Engineer: The surface this nanobody covers is a mostly helical patch on a VapC family toxin, from a type II toxin-antitoxin system of Pseudomonadota.

The target sequence is: MRITADTNVLLRLILADDETQSLIAVETMERASLVAVSVHTLGELVWIMERLYKAARPDIAIAIRALIDTENVVINRPMVEAGLTVLDAGGDFADGVIAFDGRFHGGETFVSFDKQAVKLLQGQGIAALQLK

The starting nanobody is: EVQLVESGGGLVQPGGSLTLSCAASGFTSNIVYMAWYRQAPGKKRELVAGIRLFDKTDYADSVKGRFTISRDNAKNSVYLQMNSLRAEDTAVYYCAASEKLLVRGEDDFPYWGQGTLVTVSS

Folding the sequences together gives this model.
Amino acid sequence: MRITADTNVLLRLILADDETQSLIAVETMERASLVAVSVHTLGELVWIMERLYKAARPDIAIAIRALIDTENVVINRPMVEAGLTVLDAGGDFADGVIAFDGRFHGGETFVSFDKQAVKLLQGQGIAALQLK
Amino acid sequence: EVQLVESGGGLVQPGGSLTLSCAASGFTSNIVYMAWYRQAPGKKRELVAGIRLFDKTDYADSVKGRFTISRDNAKNSVYLQMNSLRAEDTAVYYCAASEKLLVRGEDDFPYWGQGTLVTVSS
């Protein structure tokens, strides 16, 4: 079976926090010949783990990397790696993805009202401009 | 490259305590799950305790309440505190590590230490 996994399925897999649903998630992932994971799902997953579950950022990054390195999991790897690079630097995963996706479409400068996001992206060598 | 180095094994009297340590080095990937296995002479190697991301732990029924697994991410180390030791705990204890989210058994651990001997005897 070739599936797309949603955020809650991945949460049960990664957190192993529901005895029944976590086992179902594991079995579903193992039986599938291909598991597609959208970058949007990964963004939501990171947000939930950090904001709702208060998970430490290094552990979130490890969990995401372990997921995307699973044999049957398929992702947009360059886009996900851009998000992970920003996450490792202490920033928002979504901003890394947004900047990468924008540059792929010819958007050379990330613009934001968020001073910290701009400063962090500039520190990563990404062209960024704070708006007022 | 990847190395797991156990320490802390030895001879101890019944009712005694030991702390096993396992230091991990040379990893270029993300370690998700670290575990202690043991093998007594003539027996199958069995899971003793495991610890995964977000500090979720698993224990064999035979060691629950007596053994505690913990980790120190800053040192890339895992520990096994063994209390109220019994003769049945005599075994070679192995540290194991995995990069997989989906770990079902020992076949999912590509990295193993050399083992450290624990002998519980009068």

How do they meet?

Analyst: Every structure here comes from a model, and every binding effect is computed from those structures rather than measured. Numbering is sequential along each chain, with no antibody scheme. In the binder's CDR2 loop, L53 rests on target I62 and A63, and F54 lies among target I14, L15, A55, D59 and A63. In CDR3, L101 and L102 cover more of the largely nonpolar surface, while R104 pairs with target E30.

Engineer: What does F54→W in the binder do to predicted binding?

Analyst: It weakens predicted binding greatly. The variant has no reliable placement on the target, so there are no new contacts to inspect. Tryptophan may be too bulky for the space phenylalanine fills between target I14, L15 and A63. F54 stays.

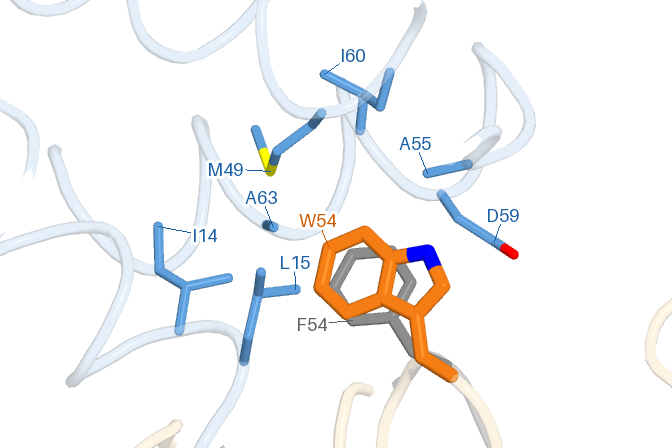
F54→W near target I14, L15, D59 and A63, with the old side chain gray, the new one orange and target residues blue. Throughout, dashed lines are the polar contacts of just the one model drawn; only those that persist from model to model count as bonds in the text.

Engineer: Take the claim that L101→V binds better than the starting design. Agree or disagree?

Analyst: Disagree; it is predicted to bind far worse. L101 touches target I14, A66 and L67, and with valine no dependable complex emerges. Valine is shorter and branches closer to the backbone, which may fit poorly in the loop as it stands.

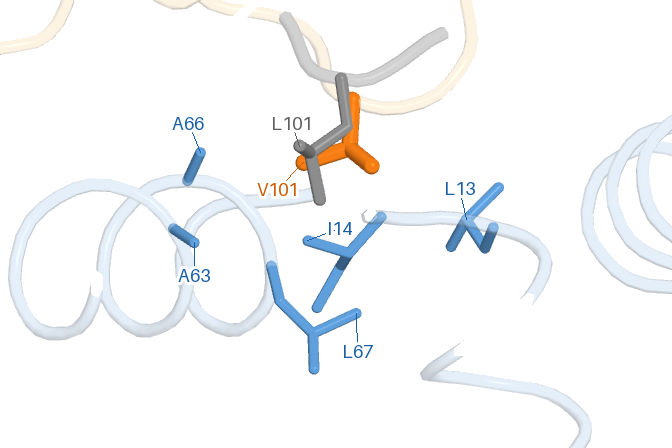
L101→V beside target I14, A66 and L67.

Engineer: In what direction, if any, would N30→M + L53→Y move binding?

Analyst: Sharply downward, by prediction. Binder N30, in CDR1, leans on target I62, as does L53. The variant's position on the target is uncertain. Both replacements are larger and might crowd that helix, but this pair cannot tell us which is responsible.

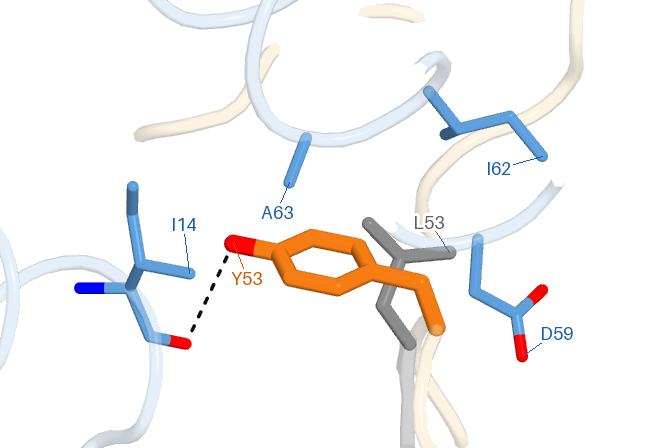
L53→Y with target I14, D59, I62 and A63.

Engineer: Does L53→K + L102→W impair binding?

Analyst: No; predicted binding is about the same. K53 keeps target I62, loses A63 and forms a salt bridge with D59. W102 retains leucine's contacts with target L13, V26 and E30, reaches M29 and T70, and hydrogen-bonds to E30. A gain at one position could be masking a loss at the other. Neither substitution is kept.

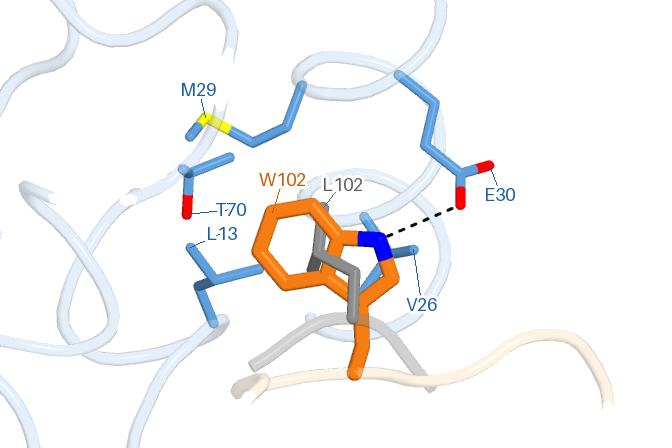
L102→W among target L13, V26, M29, E30 and T70.

Engineer: Does R52→N leave binding intact?

Analyst: Yes, and predicted binding improves greatly. In CDR2, R52 hydrogen-bonds to the backbone of target L13 and I14, whereas N52 bonds to that of L15. Binder framework residue N73 also gains contact with target D59, including a hydrogen bond. The compact amide plausibly lets the nanobody settle more snugly. This becomes the best design so far.

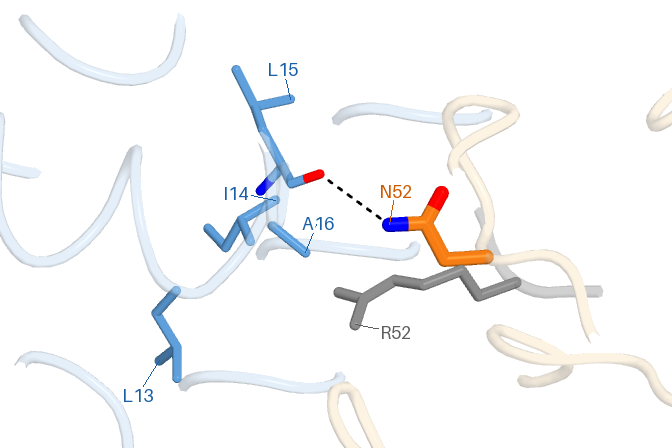
R52→N alongside target L13, I14, L15 and A16.

Engineer: With N52 in place, what does F54→K + K56→L do?

Analyst: It severely weakens modelled binding. Beforehand, F54 sits in its mostly nonpolar pocket, now including target M49, and its CDR2 neighbor K56 touches target A16. Afterward, no trustworthy arrangement appears. Burying a charge in place of the ring is a likely cost, though the two effects are not separated.

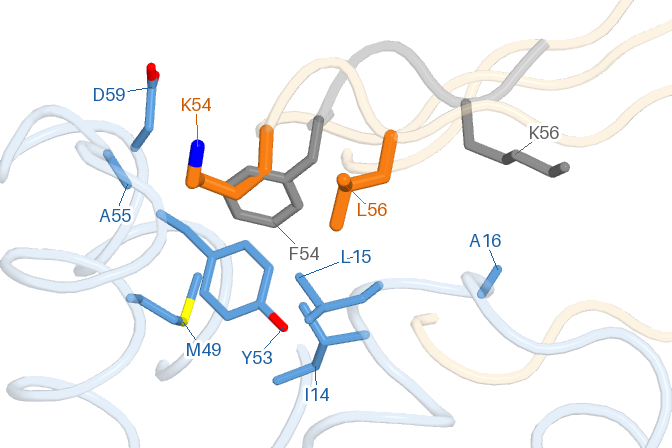
F54→K + K56→L near target I14, L15, A16 and M49.

Engineer: Suppose I claim that L53→Y alone beats the best design so far. Do you agree?

Analyst: I disagree; it is expected to bind far worse. L53 lies against target D59, I62 and A63. Tyrosine hydrogen-bonds to D59 but leaves A63, and the nanobody shifts. Despite new contacts, such as binder V32 with target A66, the hydrogen bonds from N52 and N73 disappear, and F54 loses target A55. The ring seems to displace a well-seated loop.

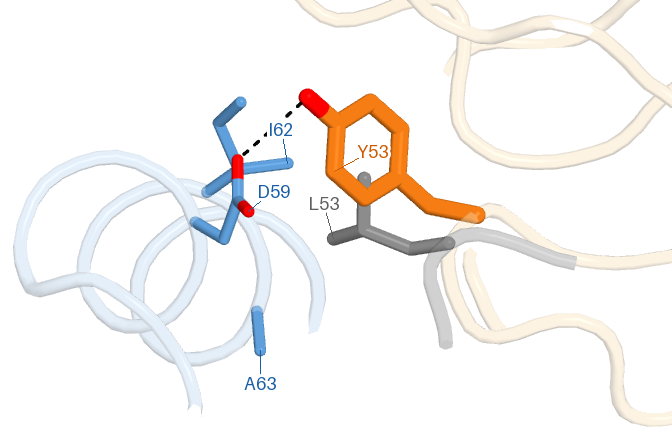
L53→Y against target D59, I62 and A63.

Engineer: Which way, if any, would R104→H move binding?

Analyst: Neither way; the prediction stays about level. Arginine's salt bridge with target E30 gives way to a hydrogen bond and packing from histidine. A full positive charge appears unnecessary here. R104 is retained.

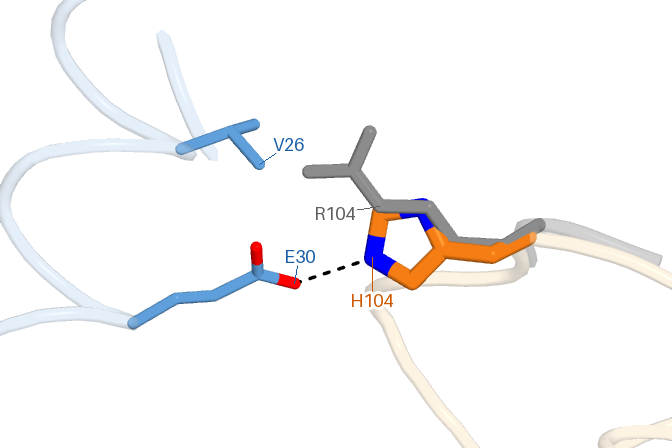
R104→H beside target V26 and E30.

Engineer: Does L53→F impair binding?

Analyst: Yes, predicted binding is badly impaired. Where leucine fits against target D59, I62 and A63, phenylalanine yields no convincing bound structure. Since tyrosine also fares poorly, the trouble is probably the bulky ring they share rather than tyrosine's hydroxyl.

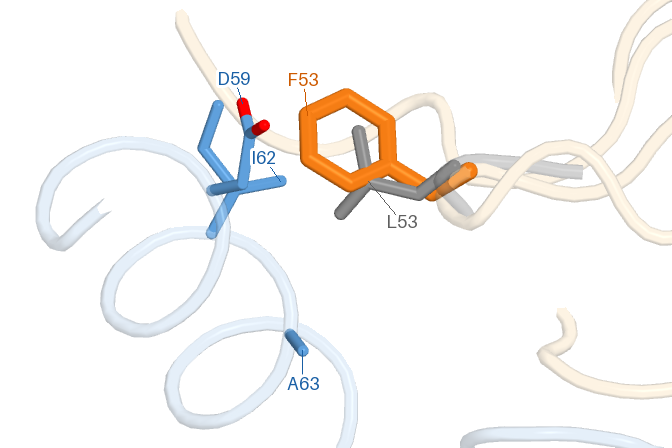
L53→F next to target D59, I62 and A63.

Engineer: Does F54→L leave binding intact?

Analyst: No, computed binding falls steeply. F54 spans from target I14 and L15 to M49, A55, D59 and A63, while the leucine variant cannot be placed with confidence. Taken with tryptophan, this suggests that being hydrophobic is not enough, and that the pocket suits phenylalanine's size and flat shape.

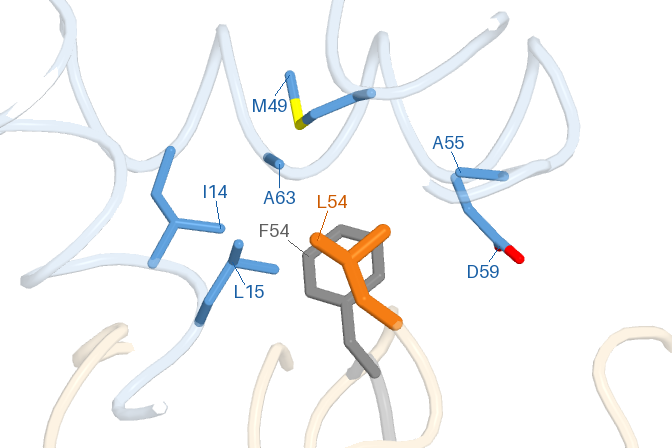
F54→L amid target I14, L15, M49, A55, D59 and A63.

Engineer: What does L53→R do to binding?

Analyst: It makes predicted binding much weaker. Arginine forms a salt bridge with target D59 and still touches I62, but gives up A63. Binder K56 and R104 pick up contacts, yet N52 loses its bond to target L15, and N73 separates from D59. The new charge pair apparently cannot repay what it disturbs. Lysine's level result came with W102 and before N52, so it is not directly comparable.

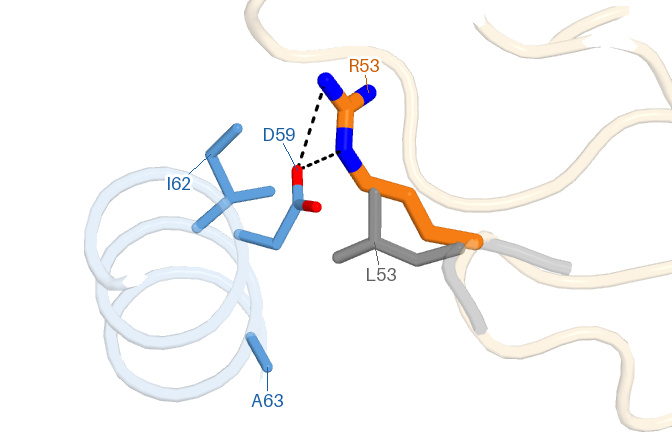
L53→R near target D59, I62 and A63.

Engineer: Consider the claim that L101→P improves on the best design so far. Agree or disagree?

Analyst: Disagree; it is predicted to bind worse. Proline touches target L13 and I14 but lacks leucine's contacts with A66 and L67. Binder N30 gains target R65, A66 and D69, while K56 loses target A16 and L102 loses target L13. Proline's short, constrained ring may reshape CDR3 and leave L67 less covered. L101 stays.

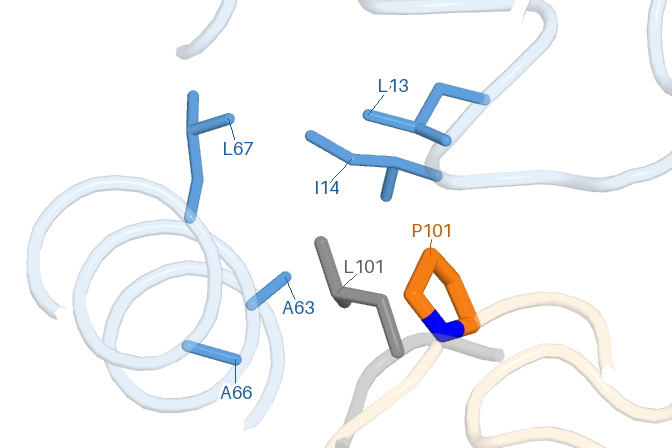
L101→P with target L13, I14, A66 and L67.

Engineer: In what direction, if any, would N30→G move binding?

Analyst: Upward, in the prediction. Asparagine by now only grazes target I62, and glycine does the same, so the contacts do not explain the gain. Glycine might allow CDR1 a more comfortable backbone shape. G30 joins N52 in the best design so far.

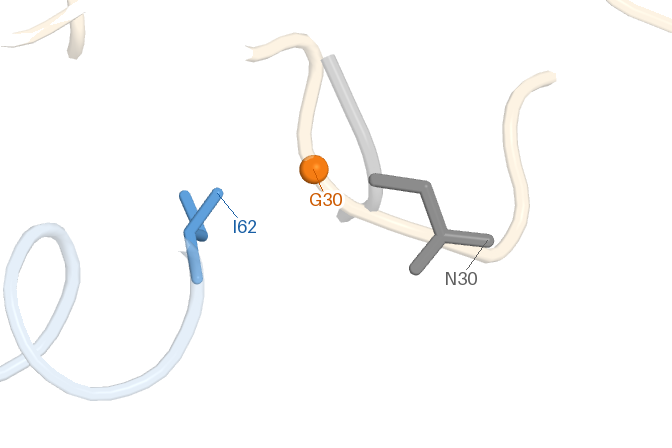
N30→G near target I62.

Engineer: Does R104→N impair binding of that design?

Analyst: No; modelled binding is essentially unchanged. Arginine lies against target E30 and forms a salt bridge with it, whereas asparagine hardly reaches it. As with histidine, the bridge seems to add little, perhaps because water competes for these charges. R104 remains.

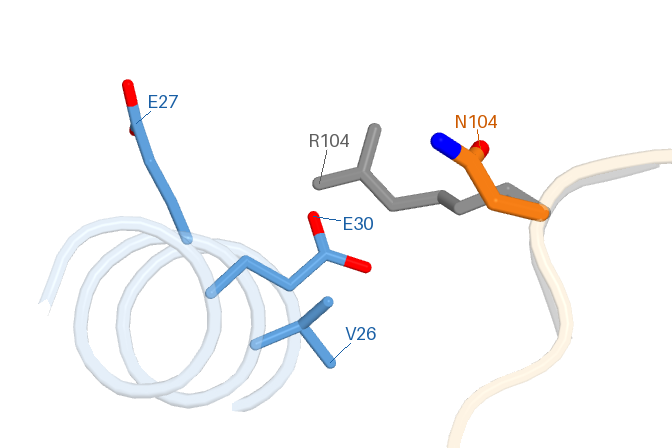
R104→N beside target V26, E27 and E30.

Engineer: Does L101→V + L102→F leave binding intact?

Analyst: Yes, and it improves predicted binding. V101 keeps target L13, A66 and L67 but lets go of I14. F102 keeps target L13 and V26 and extends to M29 and E30. Valine alone fares very poorly in the starting design, so the larger neighbor may compensate for it. However, N52 and G30 are now present too, and no variant isolates F102. Both substitutions are kept.

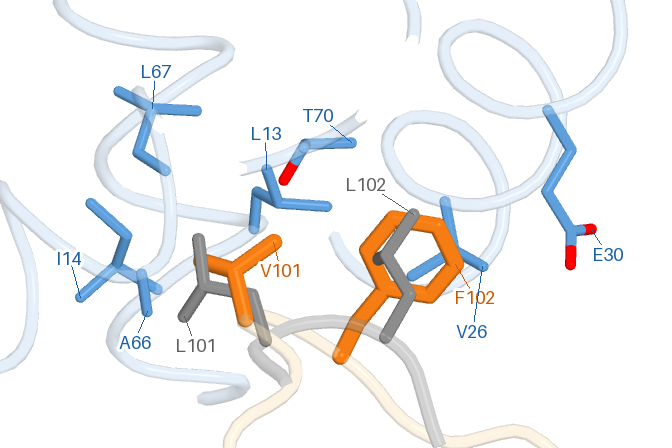
L101→V + L102→F among target L13, I14, V26, E30, A66 and L67.

Engineer: Which design is best overall?

Analyst: The one carrying N30→G + R52→N + L101→V + L102→F. It is predicted to bind far better than the start, and its interface is modelled with confidence.

Its sequence is: EVQLVESGGGLVQPGGSLTLSCAASGFTSGIVYMAWYRQAPGKKRELVAGINLFDKTDYADSVKGRFTISRDNAKNSVYLQMNSLRAEDTAVYYCAASEKVFVRGEDDFPYWGQGTLVTVSS

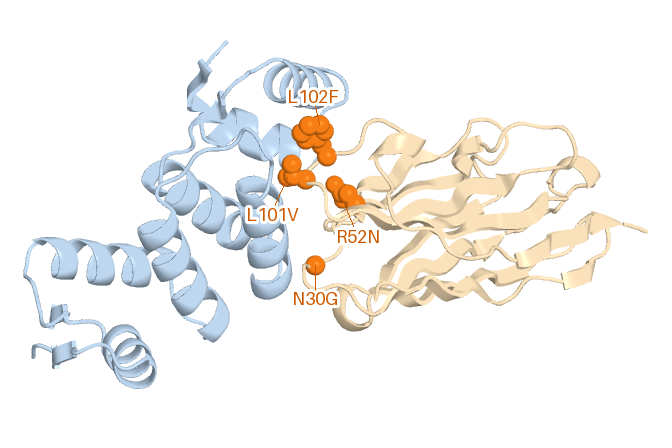
The whole final complex, with the target pale blue, the binder pale orange and side chains that differ from the start as orange spheres.

Engineer: What does this target want from a binder?

Analyst: The predictions favor closely fitted nonpolar side chains, supported by hydrogen bonds from short polar ones. In CDR2, that means phenylalanine at 54, in the pocket around target I14, L15 and M49, and leucine at 53, against target D59, I62 and A63. Asparagine at 52 gives the clearest single gain. In the final model it bonds to the backbone of target I14 and L15, while binder N73 bonds to target D59.

In CDR3, they favor valine at 101 paired with phenylalanine at 102, together covering target L13, V26, M29, A66 and L67. Glycine is preferred to asparagine at binder position 30, and position 104 accepts arginine, histidine or asparagine about equally.

They argue against resizing F54, putting an aromatic ring or arginine at 53, placing proline at 101, or assuming valine there works alone. They also disfavor gaining a polar contact with target D59 at the expense of the hydrogen bonds from binder N52 and N73.